# Mutating a minibinder against YycN

The target is the putative N-acetyltransferase YycN from Acidithiobacillus.

Target sequence: MIDPIHKISYVAMPAEYISSFTAALIKHHSTQLRQAMNCSEEMAQLITMQQIQELQKKKHEPSHQYLVAAQWQRDIIGGAWYYAPPKQVAILQWLMIEPAFQGQGHGKRLLAHVIAQSCSAESVGLALHVFIANHKSVSLYEGMGFSDVGKEMYLTW

Starting binder: MRFSRFFLKIFRRNRGRRGSRRMRRMLKELQQKLIMILFLRLLLIAKGNSKNSDEEKKEREKLEKESDKLTKEYEKEYKEFKKEFLR

In silico complex, binder last:
Amino acid sequence: MIDPIHKISYVAMPAEYISSFTAALIKHHSTQLRQAMNCSEEMAQLITMQQIQELQKKKHEPSHQYLVAAQWQRDIIGGAWYYAPPKQVAILQWLMIEPAFQGQGHGKRLLAHVIAQSCSAESVGLALHVFIANHKSVSLYEGMGFSDVGKEMYLTW
Amino acid sequence: MRFSRFFLKIFRRNRGRRGSRRMRRMLKELQQKLIMILFLRLLLIAKGNSKNSDEEKKEREKLEKESDKLTKEYEKEYKEFKKEFLR
């Protein structure tokens, strides 16, 4: 008998989940940016808005864009948005696990699914951005074999 | 994902500046509109792998039209915001 607690399926993200998924992405990014830059809330919002607008201009085509949800017993417990074109490095745009389901390895399994799907799509790697203060996510990525490729550094006055 | 040169320019000129109540209200309204635009884009991604029936094509066109409308409104309002509060 298969243990139902460990049976996660990965499905196309339901439309009703996209709204909260989008809001969570923006909230997380703005919060992390405010902390990383030690800037005002208004400045973090401006920067976040500009980054989203630039992303929207570069990603007009739906080809090779994917929204996947992790589902346990009819509940959506998390999701990921990634771009996986052939012969290029894929990009993980956002990945989250709902707070009630964190700390149980679901993030690792969802990321492993994204990696496998990107490989099946004939992408040649997976890239992401993570703020250095997000230690939990950094630890997850390093444990799965991601490496730093560079640093963005600032000096302000 | 990378910071743009525009972001660095805004940050340098406006670092530490506190916003007025009017500025904060306008930022909140812009952010809400941007959230809706991003939501519509993600919804279009979710539907982009569907079989192309006439009904599905019509729905996509409606969503694209709404996304374009909101984007134009956002750009106009953001330009006004920049003129009033940024250099």

All structures and outcomes here are computed predictions, untested by experiment.

## Candidate 1: tyrosine in place of Met1, methionine in place of Ile37

Is predicted binding better or worse than for the template, the best binder so far?

Result: Most likely neither, so the starting binder remains the template. Loop residue 1 trades glancing contacts with target Gln51, Gln93 and His129 for one with Glu152. In the binder's second helix, either residue 37 only grazes target Gln56.

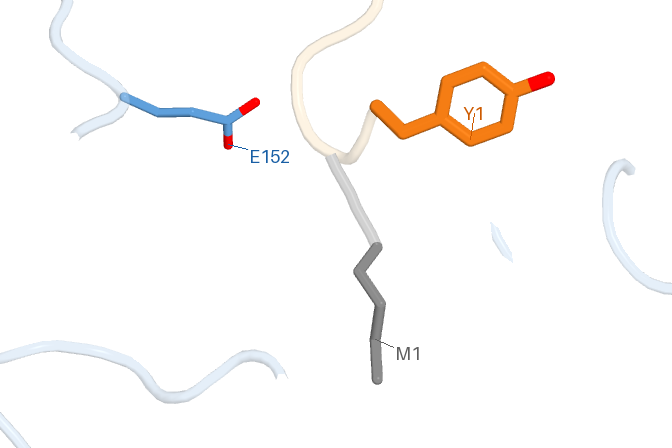
Tyrosine (orange) in place of Met1 (gray) near target Glu152 (blue), with the old binder laid onto the new pose. In every panel, a dashed line is a polar contact in that particular model; a bond that most other predictions lack is treated as absent in the text.

## Candidate 2: phenylalanine in place of Arg17, isoleucine in place of Leu30

Is predicted binding increased, decreased or unchanged?

Result: Essentially unchanged, and the template stays. In the binder's loop, Arg17 skims target Ser40, whereas phenylalanine lies against Glu42, Met43 and Leu46. Isoleucine preserves the second helix's hydrophobic contact with target Met49. The added contacts bring no evident gain.

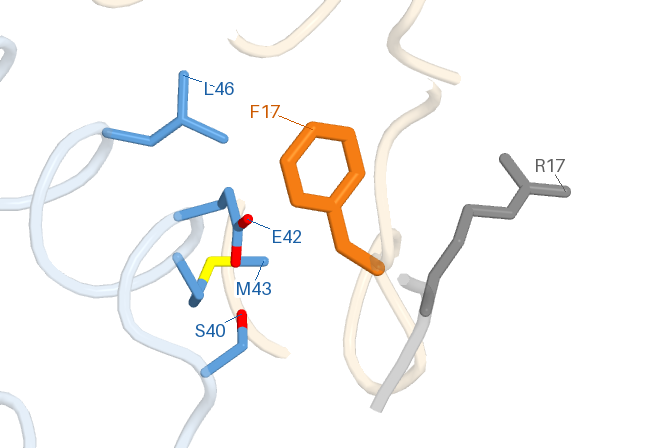
Phenylalanine in place of Arg17, with target Ser40, Glu42, Met43 and Leu46.

## Candidate 3: methionine in place of Phe11, lysine in place of Arg41

Should someone ordering this variant expect it to bind better or worse than the template?

Result: Neither; predicted binding is about the same, and neither mutation is kept. In the first helix, methionine retains target Met43 but loses Met37 and Thr156. In the second, lysine still meets target Gln56 but lacks arginine's hydrogen bond to the Leu55 backbone, which therefore seems dispensable.

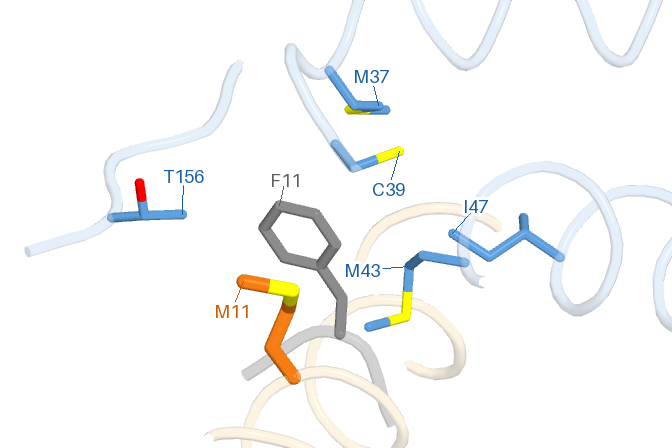
Methionine in place of Phe11, with target Met37, Met43 and Thr156.

## Candidate 4: valine in place of Arg15, histidine in place of Tyr78

Does this pair give better predicted affinity than the template has?

Result: No, about equal affinity, so the template stands. Loop residue Arg15 rests against target Thr156 and Trp157 and hydrogen-bonds to the latter's backbone; the short valine finds no lasting partner. In the third helix, Tyr78 only brushes target Leu46, Met49, Gln50 and Gln53, and histidine just Gln53.

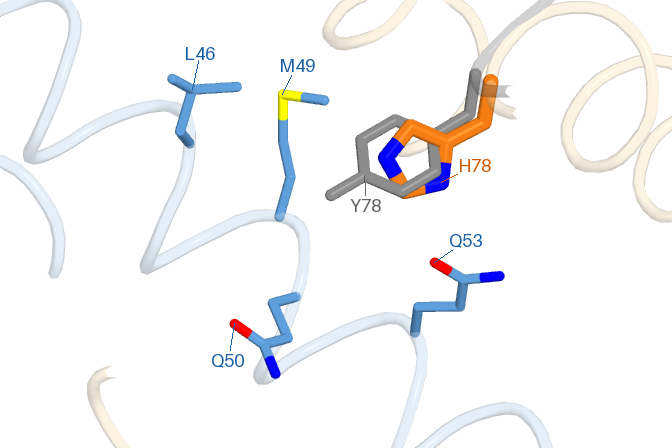
Histidine in place of Tyr78, with target Leu46, Met49, Gln50 and Gln53.

## Candidate 5: histidine in place of Arg15, valine in place of Ile37

Should this variant be considered a predicted downgrade?

Result: No, essentially a lateral move, leaving the template as it is. Histidine also gives up the contacts with target Thr156 and Trp157, while valine grazes target Gln56 as isoleucine does. Neither binder position appears to contribute much.

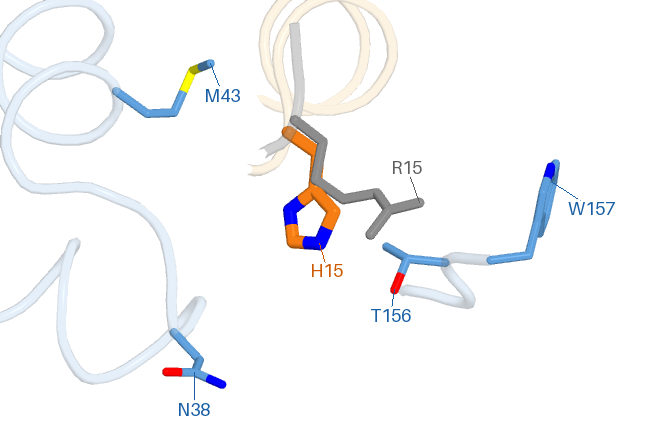
Histidine in place of Arg15, with target Thr156 and Trp157.

## Candidate 6: histidine in place of Arg15, asparagine in place of Leu38

Does predicted binding get worse or better?

Result: Far worse, most likely, and the pair is discarded. Leu38, in the second helix, nestles against target Thr22, Ile26 and Trp81. Asparagine merely skims Gln56 and Trp81, His15 again has no stable partner, and the binder shifts. Since candidate 5 tolerates His15, the likely cause is a polar amide on this largely hydrophobic patch, though that mutation is never tried alone.

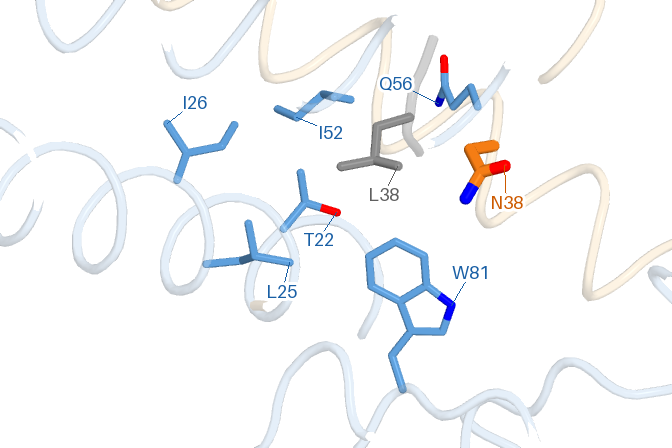
Asparagine in place of Leu38, with target Thr22, Ile26, Gln56 and Trp81.

## Candidate 7: glutamine in place of Met1, lysine in place of Phe39

Is the predicted effect an increase, a decrease or no change in binding?

Result: No real change, and the template is retained. Glutamine settles against target His129, which methionine only brushes. In the second helix, Phe39 covers target Ile18 and Ser19; lysine instead hydrogen-bonds to Ser19 and reaches Thr22. These small hydroxyl-bearing neighbours may explain why a charged residue is tolerated.

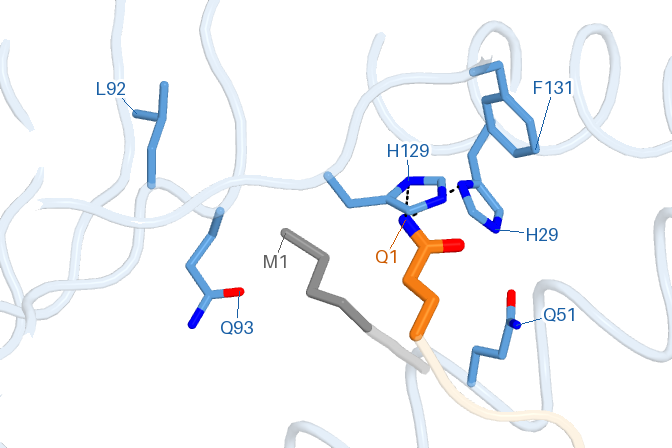
Glutamine in place of Met1, with target Gln51, Gln93 and His129.

## Candidate 8: aspartate in place of Arg15, leucine in place of Ile45

If ordered, would this variant be expected to bind better or worse?

Result: Neither, it is predicted to be about the same and is set aside. Aspartate reverses the loop residue's charge and loses target Thr156 and Trp157. In the second helix, leucine keeps isoleucine's contact with target Gln65 but not Leu67, suggesting some latitude in shape.

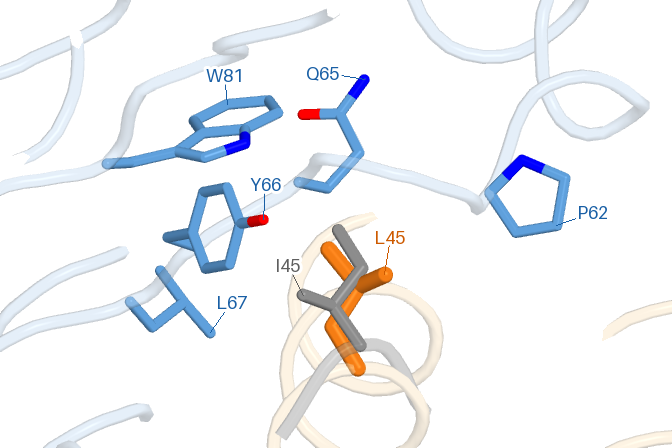
Leucine in place of Ile45, with target Gln65 and Leu67.

## Candidate 9: lysine in place of Arg17, tryptophan in place of Leu43

Do these mutations improve predicted affinity?

Result: No, poorer affinity, so the template stays. Lysine loses the faint contact with target Ser40, and tryptophan, in the second helix, meets target Ala15 just as leucine does. Binder Arg15 no longer rests against target Trp157, but earlier candidates tolerate that loss. The contacts do not explain the drop, and neither mutation can be singled out.

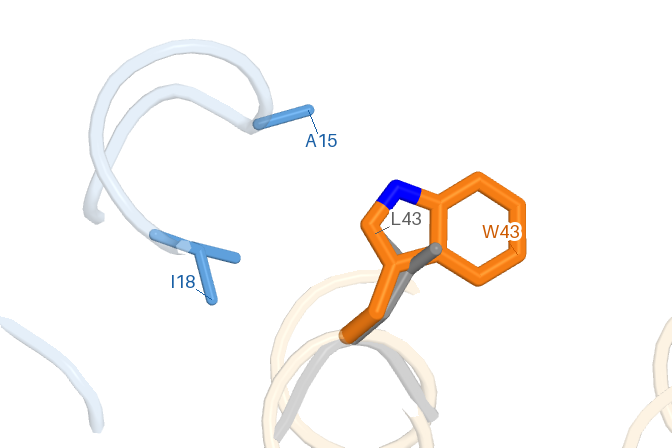
Tryptophan in place of Leu43, with target Ala15 and Ile18.

## Candidate 10: isoleucine in place of Arg24, glutamine in place of Leu27

Is this variant a downgrade in predicted binding?

Result: No, it is level with the template, which remains. Both positions lie in the second helix. Arg24 leans on target Glu42, which isoleucine hardly reaches. Glutamine exchanges leucine's packing against target Glu42, Leu46 and Met49 for a hydrogen bond to the Glu42 backbone, perhaps offsetting the lost hydrophobic contact.

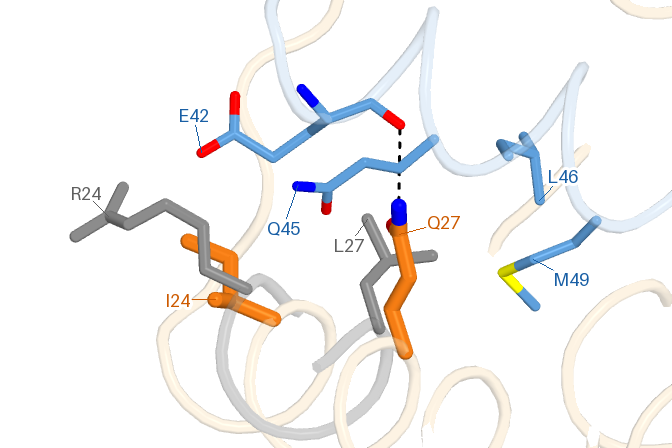
Isoleucine in place of Arg24 and glutamine in place of Leu27, with target Glu42, Leu46 and Met49.

## Candidate 11: asparagine in place of Leu8, leucine in place of Phe11

Is binding likely to get better or worse?

Result: Most likely neither, and the template carries on. In the first helix, Leu8 only skims target Tyr154, while asparagine sits against Ile47. Leu11 holds target Met43 and adds Leu46, losing Met37 and Thr156. As in candidate 3, a hydrophobic side chain seems sufficient there without an aromatic ring.

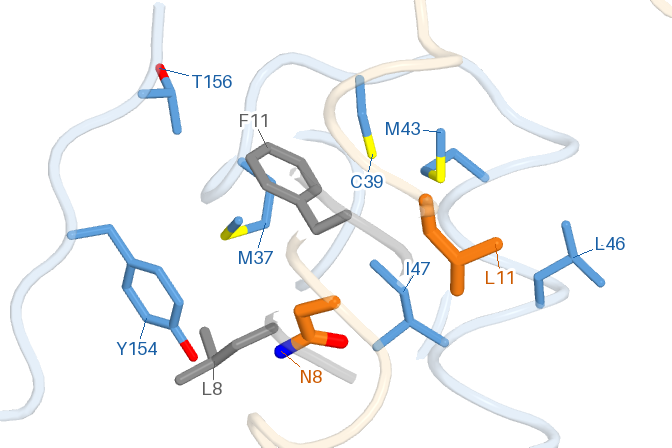
Asparagine in place of Leu8 and leucine in place of Phe11, with target Met43, Leu46, Ile47 and Tyr154.

## Candidate 12: glutamine in place of Arg41, lysine in place of Leu43

Is modelled binding increased, decreased or unchanged?

Result: About unchanged, so neither mutation is adopted. Glutamine keeps target Gln56 without the hydrogen bond to the Leu55 backbone. Lysine contacts target Ile18 rather than Ala15, plausibly through the hydrocarbon part of its side chain.

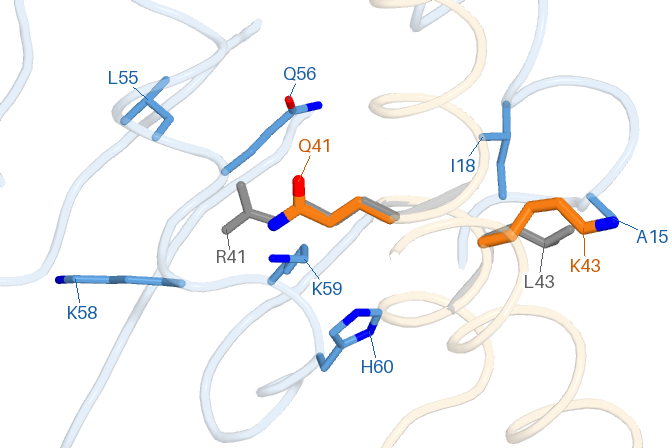
Glutamine in place of Arg41 and lysine in place of Leu43, with target Ala15, Ile18, Leu55 and Gln56.

## Candidate 13: valine in place of Phe3, tyrosine in place of Phe81

Before ordering this variant, should one expect stronger or weaker binding?

Result: Neither; the prediction is about the same, and the template holds. Loop residue Phe3 lies against target Leu33, Phe131 and Glu152, whereas valine offers only a hydrogen bond from its backbone to Glu152. In the third helix, tyrosine loosens the contact with target Leu46. Neither phenylalanine appears essential.

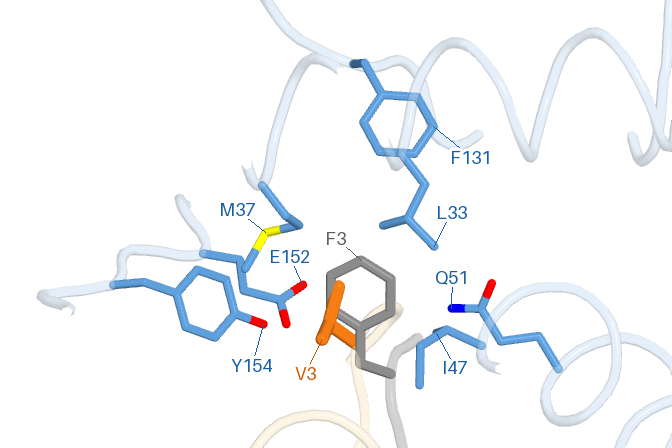
Valine in place of Phe3, with target Leu33, Phe131 and Glu152.

## Candidate 14: leucine in place of Arg17, methionine in place of Arg41

Does this pair raise predicted affinity above the template's?

Result: Yes, better affinity, and this becomes the template. Leucine leaves target Ser40 for Met43 and Leu46, while methionine leaves target Leu55 and Gln56 for Trp81. Hydrophobic side chains plausibly suit these nonpolar partners better than charged arginines do. Neither mutation is isolated, however, and phenylalanine makes similar contacts in candidate 2 without a gain.

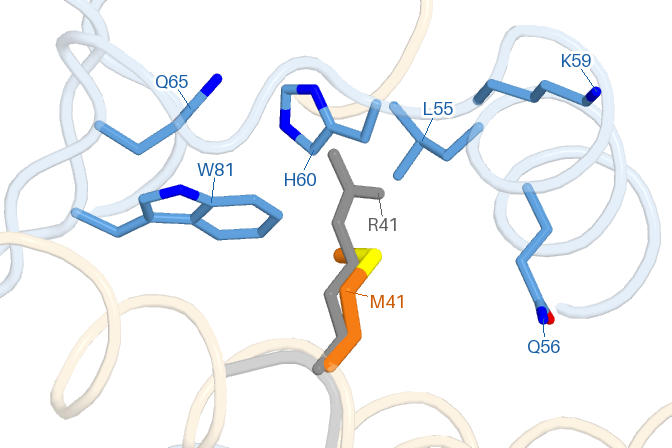
Methionine in place of Arg41, with target Leu55, Gln56 and Trp81.

## Candidate 15: histidine in place of Gly16, asparagine in place of Leu42

Is this variant a predicted downgrade from the new template?

Result: No, an upgrade, and both mutations are kept. Loop residue 16 has no lasting target contact before or after. In the second helix, Leu42 sits against target Phe21, Leu67 and Trp81; asparagine keeps Leu67, meets Ile18 and hydrogen-bonds to the Met13 backbone. The binder shifts, and its Met1 engages target Ile52, Leu55 and His129. Having a backbone partner may make the amide acceptable here, but the gain could come from either mutation or the new pose.

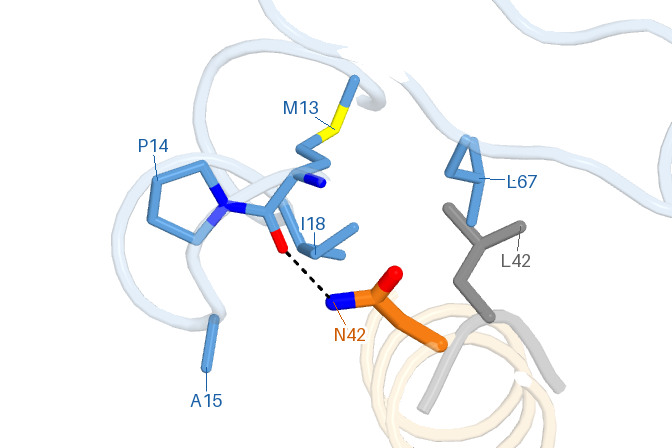
Asparagine in place of Leu42, with target Met13, Ile18 and Leu67 and the old binder laid onto the new pose.

## The resulting binder

Candidate 15 is the best overall. It carries His16, Leu17, Met41 and Asn42, has a confidently modelled interface and is predicted to bind far better than the starting binder.

Final sequence: MRFSRFFLKIFRRNRHLRGSRRMRRMLKELQQKLIMILFLMNLLIAKGNSKNSDEEKKEREKLEKESDKLTKEYEKEYKEFKKEFLR

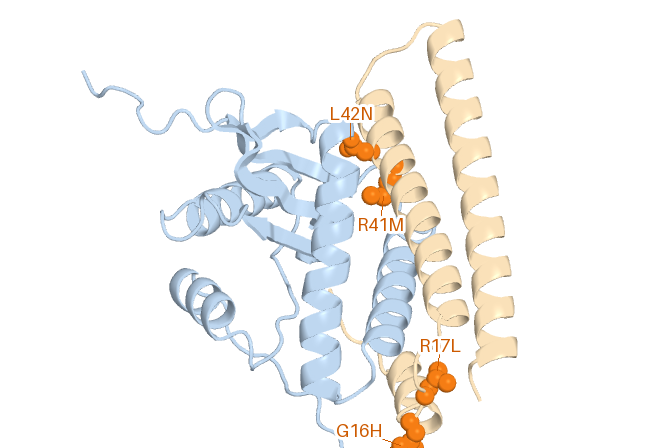
The final complex, with the target pale blue, the binder pale orange and the mutated side chains as orange spheres.

## What the target wants

The predictions favor hydrophobic side chains along the target's nonpolar surfaces. In the final model, binder Phe3, Phe7 and Phe11 together cover target Leu33, Met37, Met43 and Ile47. Binder Leu27, Leu30 and Leu34 line the stretch bearing target Leu46, Met49 and Ile52, while binder Leu38, Met41 and Ile45 gather around target Trp81 and Leu67. Leucine at 38 has the strongest case for being preserved.

Polar residues appear to fit where they find partners: binder Asn42 with the target's Met13 backbone, Gln31 with target Gln45, and Arg24 and Glu75 in salt bridges with target Glu42 and Lys57. Binder positions 1, 15 and 37 tolerate varied residues, at least in the starting pose.

The predictions favor keeping Leu17 with Met41 and His16 with Asn42, as pairs, although neither residue 16 nor 17 shows a firm target contact in the final model. They argue against combining Lys17 with Trp43 and, above all, against a small polar residue such as asparagine at binder position 38.